# Side-chain swaps in a nanobody directed at an AcrR family regulator

A protein surface built from helices and loops sets a binder two chemical tasks: covering nonpolar side chains closely, and giving nearby polar groups partners to replace the water they lose. Here that surface belongs to an AcrR family transcriptional regulator from Paraburkholderia, possibly one domain of it, and the binder is a 113-residue nanobody. All structures and interface outcomes are computed, and none is measured.

Target sequence: MAYHHGDLRSALISTGEALLEEQGAPGFTLAECARRAGVSKAAPAHHFGNMHGLLAAIAKKGVDELAERLETALALVEGGPAERLRCVARVYVDFALDRPERFRVMFGPPLPADQYGKTPSAPNDCALYVLEREIAAIQLKGVSQRAIAVFVWSFVHGLSMLLLDHRLVRLMKDGQADRDSLIEDTVQLLSFSLPGRDSSATNAS

Starting nanobody: QVQLQESGGGLVQPGGSLRLSCAASGTINGLLSVGWYRQAPGKERELVASIELFGGISYAESVEGRFTISRDNVKNTLYLQMNSLKPEDTAMYYCRDFPTDSWGQGTQVTVSS

The predicted pose of the binder on its target:
């Protein structure tokens, strides 16, 4: 009865997300996902083909959630394009920290095509569209928007991965910095003004 | 604000070719993700081809192998090369800048004998 409100496909995705975070890649199988969801052993393969198909669906849901969190947070920002982009950066990093294993699947090596020959949706990385929109508002003479996009994504992804891989632990050891302050201070460095330029990144000069 | 202007449409016989252009202005940093749409009479506007910054190039199944999207970043211009045209390709063709949701006015393509 309650199952009809949770759609079997959707329930398997949610169960798979939880399993992925609890056990990582070694413990992630279609059989275990079916067992935990309380459904037949054949149900995950029927909906997703193989393990990569389910991982792709988890990644897709994750991208949609990131986009939604970005838009929700951006609706509260009262500053200009730089403040909006810092908001994007903070949300991205927090998203990565919330579910590290999902994040690794979303942004790790490309997943193979599903059982129908379909790769994860090419034009529908809606989280990256949010980033592109916010970058389009930045006007910086002599710099392509492509370069700005690569710079911003490299920054937020690099910071996220350094945090997830525990590469910044020594900086936080013995009270040198707490994680939240380090993230916030680093995000505040995100700026699109060059030394000696008049006019800000919010306007063409 | 990005402004888009299409050109290159016209009347062509089945099997013929056309090249559409979309000139962009109002941006000093260039374009990121862009695409061509079309709208046939009485139909909804549909995506034909796109160039996405991280997603690459995509085509609608109905045009794959016949149409080629490309861009010139120096001229800030998007192109659609249309070969082996069919009567079903008759439509108003629009370019779109995805991040700003900016559209051109369109250029008519008519394929008839």
């Amino acid at each position: 009865m309650a199952y009809h409100h949770g759609d079997l496909r959707s329930a398997l995705i949610s169960t798979g997300e939880a399993l992925l975070e609890e056990q990582g890649a070694p413990g992630f199988t279609l059989a275990e996902c079916a067992r935990r969801a309380g459904v037949s052993k054949a149900a995950p393969a029927h909906h997703f083909g193989n393990m990569h198909g389910l991982l792709a669906a988890i990644a897709k849901k994750g991208v949609d959630e990131l986009a939604e969190r970005l838009e929700t947070a951006l609706a509260l920002v009262e500053g200009g394009p730089a403040e909006r982009l810092r908001c994007v950066a903070r949300v991205y990093v927090d998203f990565a920290l919330d579910r590290p294993e999902r994040f690794r699947v979303m942004f790790g090596p490309p997943l193979p095509a599903d059982q129908y020959g379909k790769t994860p949706s090419a034009p529908n990385d809606c989280a990256l569209y949010v980033l592109e929109r916010e970058i389009a508002a930045i006007q910086l003479k002599g710099v392509s928007q492509r370069a700005i996009a690569v710079f911003v994504w490299s920054f937020v992804h690099g910071l996220s991965m350094l945090l997830l891989d525990h590469r910044l632990v020594r900086l936080m050891k013995d009270g040198q910095a707490d994680r939240d302050s380090l993230i916030e201070d680093t995000v505040q460095l995100l700026s699109f003004s060059l030394p000696g330029r008049d006019s800000s990144a919010t306007n063409a000069s | 604000q990005v402004q888009l202007q299409e050109s290159g449409g016209g009347l062509v016989q089945p099997g013929g070719s056309l090249r559409l252009s979309c000139a962009a202005s109002g941006t000093i940093n260039g374009l990121l993700s862009v695409g061509w749409y079309r709208q046939a009479p009485g139909k909804e506007r549909e995506l034909v081809a796109s160039i996405e910054l991280f997603g690459g190039i995509s085509y609608a199944e109905s045009v794959e192998g016949r149409f080629t999207i490309s861009r010139d970043n120096v001229k800030n211009t998007l192109y659609l090369q249309m070969n082996s045209l069919k009567p079903e390709d008759t439509a108003m063709y629009y370019c779109r800048d995805f991040p700003t949701d900016s559209w051109g006015q369109g250029t008519q393509v008519t394929v008839s004998s």

Numbering runs sequentially along each chain and follows no antibody scheme. Each variant is compared with the parent, the best design up to that point. The starting nanobody has no reliable placement on the target, so none of its residues has a known contact.

## Phe54His

Binder Phe54, in CDR2, becomes histidine, a smaller and more polar ring. The variant comes out behind in the prediction. Its placement is also uncertain, so no particular contact accounts for the loss.

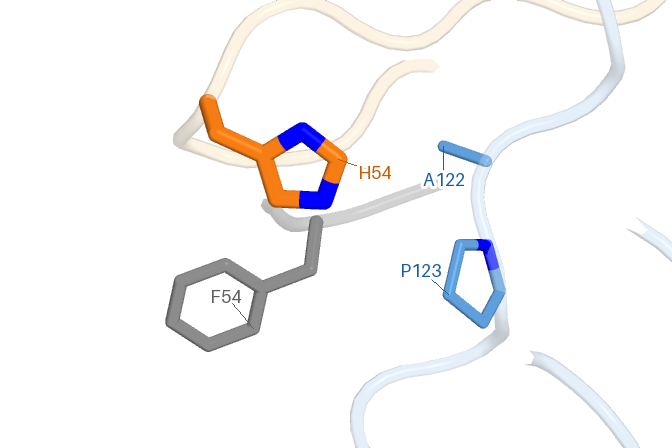
Phe54His near target Ala122 and Pro123, with the old side chain in gray, the new one in orange and target residues in blue. In every panel, a dashed line is a polar contact in that particular model; the text goes by what most predictions agree on, which may be fewer bonds.

## Asn29Phe + Leu32Glu

In CDR1, an aromatic ring replaces the amide of Asn29, and an acid replaces nonpolar Leu32. Computed binding goes down. No dependable pose emerges, and either swap could be responsible.

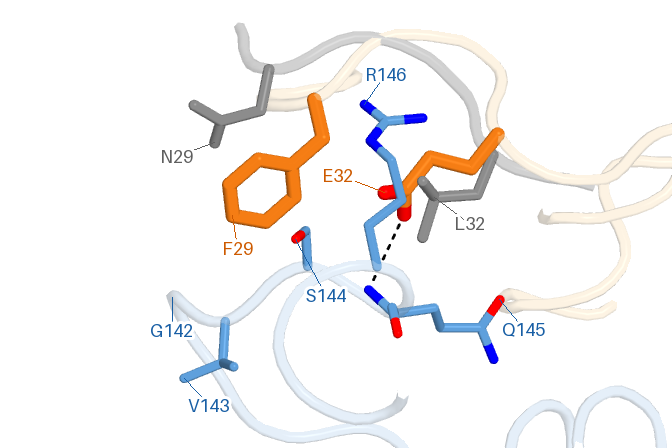
Asn29Phe + Leu32Glu beside the target stretch from Gly142 to Arg146.

## Pro99Tyr

Tyrosine takes the place of Pro99 in CDR3, adding bulk and freeing the backbone. The swap is predicted to be deleterious. Proline may help shape the loop, although there are no settled contacts to support that idea.

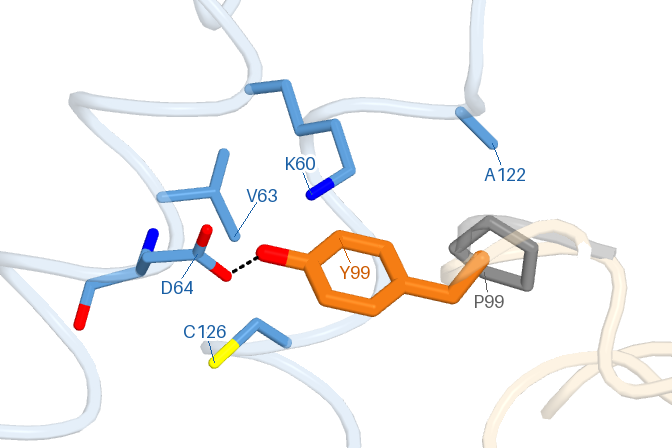
Pro99Tyr with target Lys60, Val63, Asp64, Ala122 and Cys126.

## Leu32His

CDR1 position 32 changes alone, from leucine to histidine. This variant falls behind in the prediction and remains poorly placed. Both polar replacements here occur in losing variants, which tentatively suggests a preference for a nonpolar side chain.

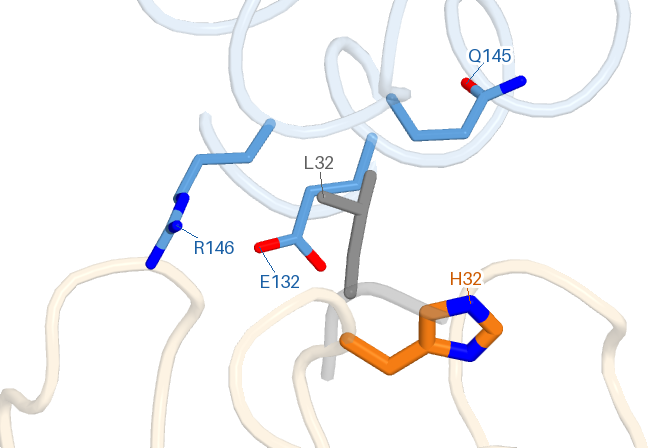
Leu32His with target Glu132, Gln145 and Arg146.

## Ser33Ala + Ser58Asn

Ser33 in CDR1 loses its hydroxyl, while Ser58 in CDR2 becomes a larger amide. The pair lowers computed binding. Altered hydrogen bonding is a possible cause, but the model identifies no firm partner for either position.

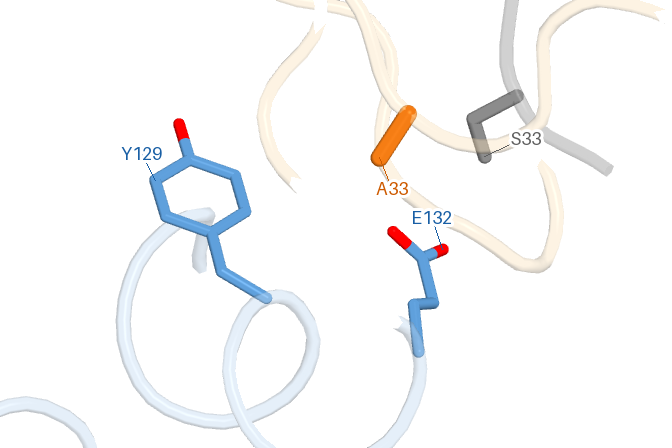
Ser33Ala with target Tyr129 and Glu132.

## Leu53Met + Pro99Arg

Flexible methionine replaces branched Leu53 in CDR2, and positively charged arginine replaces Pro99 in CDR3. Together they are predicted to be deleterious. The pose stays unresolved, and the two effects cannot be separated.

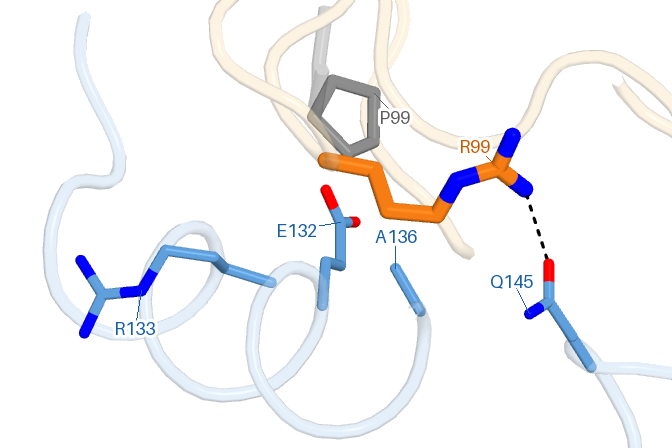
Pro99Arg with target Glu132, Arg133, Ala136 and Gln145.

## Phe98Met

The ring of Phe98 in CDR3 gives way to a flexible nonpolar chain. The swap is predicted to be about neutral and is not kept. With neither design reliably placed, this is only weak evidence that the position tolerates change.

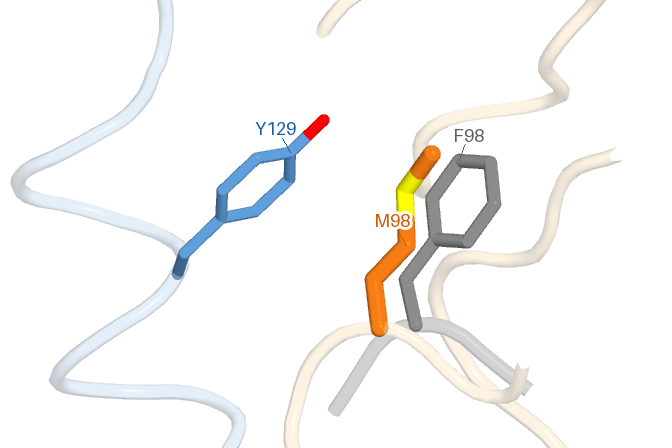
Phe98Met beside target Tyr129.

## Phe54Tyr

This swap keeps the CDR2 ring at position 54 and adds a hydroxyl. Computed binding drops, again without a trustworthy pose. Tyrosine and histidine both add polarity, so a purely hydrocarbon ring may suit the position better.

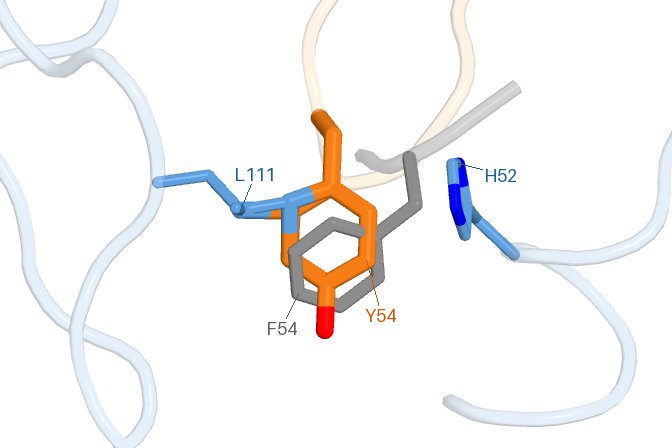
Phe54Tyr with target His52 and Leu111.

## Glu52Ile + Pro99Tyr

Nonpolar isoleucine replaces the acid Glu52 in CDR2, alongside tyrosine at CDR3 position 99. The prediction puts the variant behind the parent, and its placement is unsettled. Pro99Tyr is unfavorable alone, so the result says little about isoleucine.

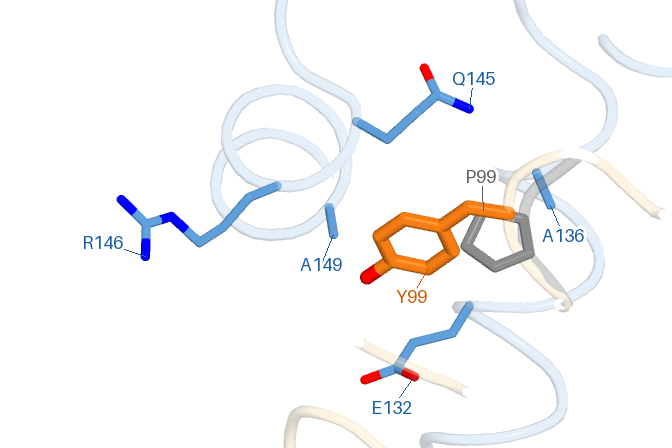
Pro99Tyr with target Glu132, Ala136, Gln145, Arg146 and Ala149.

## Ser33Asn

Asparagine replaces Ser33 in CDR1, keeping polarity while adding size. The swap is predicted to be deleterious, and no contacts can be assigned to explain it. The starting nanobody is still the parent.

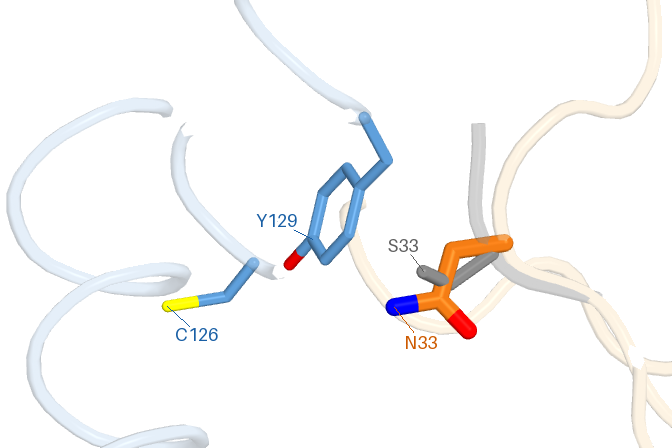
Ser33Asn with target Cys126 and Tyr129.

## Ile51Leu + Gly55Phe

In CDR2, Ile51 becomes its isomer leucine, and Gly55, which lacks a side chain, gains an aromatic ring. Neither has a defined partner in the parent. The variant comes out ahead in the prediction and becomes the new parent.

The nanobody now has a defined pose. Binder Phe55 rests against target Leu128, while Leu51 makes no lasting contact with the target. The new ring plausibly supplies a hydrophobic anchor, although the swaps are not tested separately and Leu51 could act by adjusting the loop.

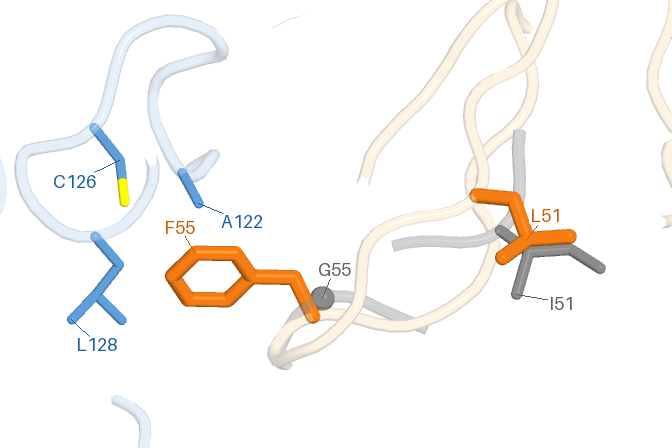
Ile51Leu + Gly55Phe with target Ala122, Cys126 and Leu128.

## Glu52Val + Phe98Trp

In the new parent, binder Glu52 forms a hydrogen bond with target Tyr129, and binder Phe98 lies against the same tyrosine. The variant puts valine at 52 and the larger tryptophan at 98. Computed binding goes down, and the parent stands.

The pose becomes uncertain again. Valine cannot make the side-chain hydrogen bond, and tryptophan may crowd the space next to the tyrosine. Either disturbance could be enough.

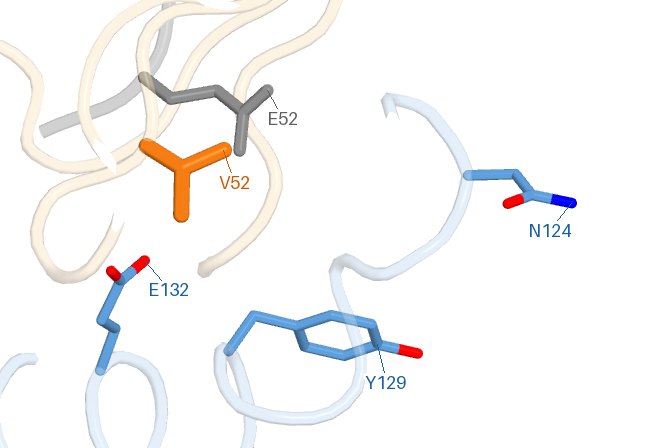
Glu52Val with target Asn124, Tyr129 and Glu132.

## Arg96Pro

Binder Arg96, at the base of CDR3, has no persistent contact with the target and is changed to proline. The swap is predicted to be strongly deleterious and is dropped.

The variant loses its defined placement, which no direct contact of the arginine explains. Proline restricts the backbone and removes an amide hydrogen, so it may distort the strand leading into CDR3. A residue can matter to the model without touching the target.

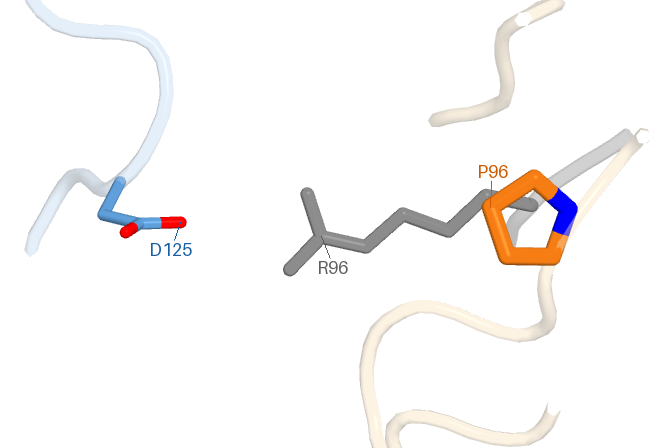
Arg96Pro with target Asp125.

## Asn29Gly + Leu53Ser

Binder Asn29 in CDR1 contacts target Gln145, and binder Leu53 in CDR2 sits against target Glu132 and Arg146. Both shrink, to glycine and serine respectively. The variant comes out far behind in the prediction, leaving the parent in place.

No reliable pose survives. Removing packing surface from two loops at once is a likely cause, and glycine may also loosen CDR1. The share of each swap is unknown.

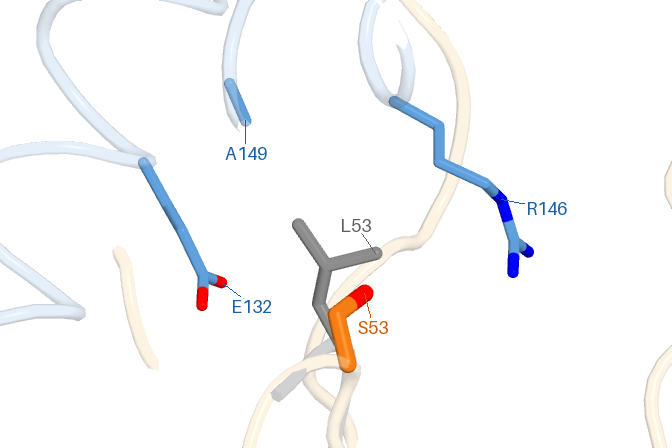
Leu53Ser with target Glu132, Arg146 and Ala149.

## Glu52Asp

Binder Glu52, the CDR2 hydrogen-bond partner of target Tyr129, is shortened by one methylene and keeps its charge. Computed binding rises sharply, and the variant becomes the parent.

The pose shifts, and Asp52 now nestles against target Asn124 and Cys126. Binder Ser33 moves from target Tyr129 to Cys126 and gains a backbone hydrogen bond to target Glu132, while framework Leu47 reaches target Pro123. Two contacts disappear: binder Leu53 with target Arg146, and binder Phe54 with target Ala149.

The shorter acid probably lets the nanobody settle against this target loop while retaining a polar group. That reading is consistent with the losing valine and isoleucine variants, although each of those carries a second swap.

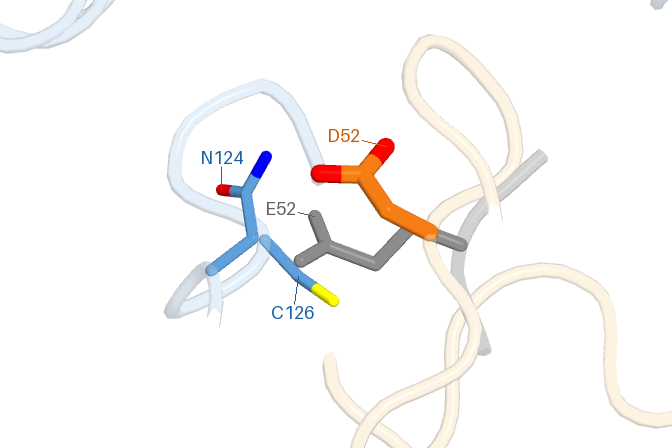
Glu52Asp with target Asn124 and Cys126.

## Val34Thr + Leu53Phe

Binder Val34 in CDR1 only grazes target Cys126, and binder Leu53 in CDR2 now contacts only target Glu132. They become threonine and phenylalanine. The pair is predicted to be beneficial and is carried forward.

Thr34 remains at the margin of Cys126. Phe53 lies across target Ala149, Val150 and Trp153, and binder Leu32 gains contacts with target Glu132 and Ala149. A broad ring should cover this nonpolar helix face well, and the earlier losing variants with methionine or serine offer no such ring. Phe53 is therefore the likelier contributor, but no variant isolates it.

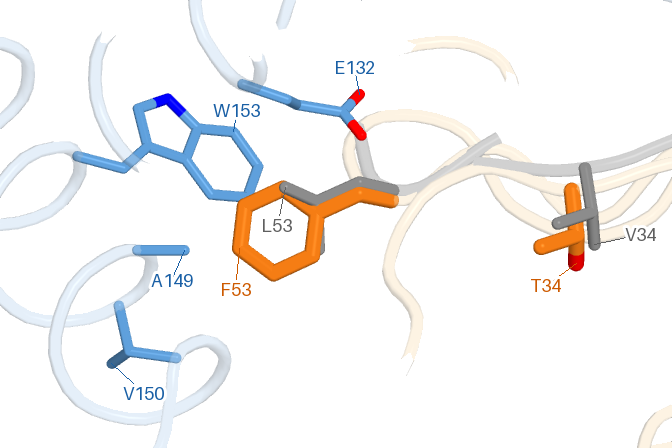
Val34Thr + Leu53Phe with target Glu132, Ala149, Val150 and Trp153.

## The resulting design

The best design overall carries Val34Thr + Ile51Leu + Glu52Asp + Leu53Phe + Gly55Phe. It comes out far ahead of the starting nanobody in the prediction, and its interface is modelled with confidence.

Final nanobody: QVQLQESGGGLVQPGGSLRLSCAASGTINGLLSTGWYRQAPGKERELVASLDFFFGISYAESVEGRFTISRDNVKNTLYLQMNSLKPEDTAMYYCRDFPTDSWGQGTQVTVSS

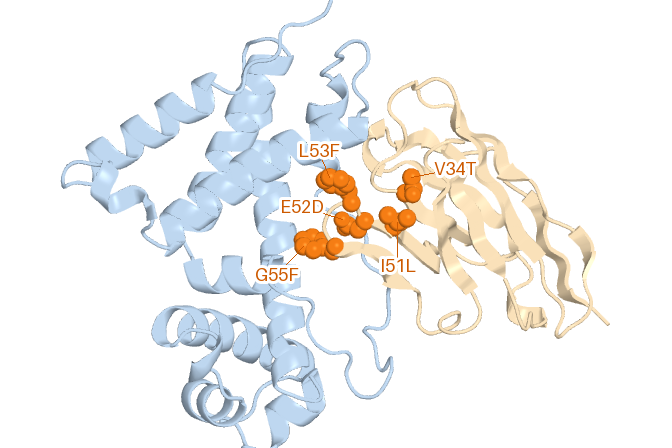
The whole final complex, with the target in pale blue, the binder in pale orange and side chains that differ from the start as orange spheres.

## What the predictions favor at this site

The predictions favor three consecutive aromatic rings in CDR2, set against largely nonpolar target surface. Binder Phe53 covers target Ala149, Val150 and Trp153. Phe54 meets target Leu128, Leu131, Glu132 and Trp153, and Phe55 reaches target Val63, Phe107 and Leu128.

Beside this patch, short polar side chains are favored. Binder Asp52 hydrogen bonds to target Asn124, and binder Ser50 and Ser58 bond to that residue's backbone. Binder Ser33 bonds to target Glu132 through both side chain and backbone. Asp52 also lies near Glu132, so it is favored despite a possible repulsion between like charges.

Other binder residues complete the rim. Asn29 makes a backbone-to-backbone hydrogen bond with target Gln145, and nonpolar Leu32 contacts target Glu132, Arg146 and Ala149. In CDR3, Phe98 lies against target Asp125, Cys126 and Tyr129, with Pro99 against Glu132. Framework Leu47 and Ala60 meet target Pro123.

The predictions argue most strongly against proline at binder position 96 and against shrinking positions 29 and 53 together. Nonpolar residues at 52 appear unfavorable, though they are seen only in paired swaps. More polar residues at 32 or 54, and replacements for Ser33 or Pro99, also fare poorly, but that evidence is weaker because it comes from designs without a settled pose.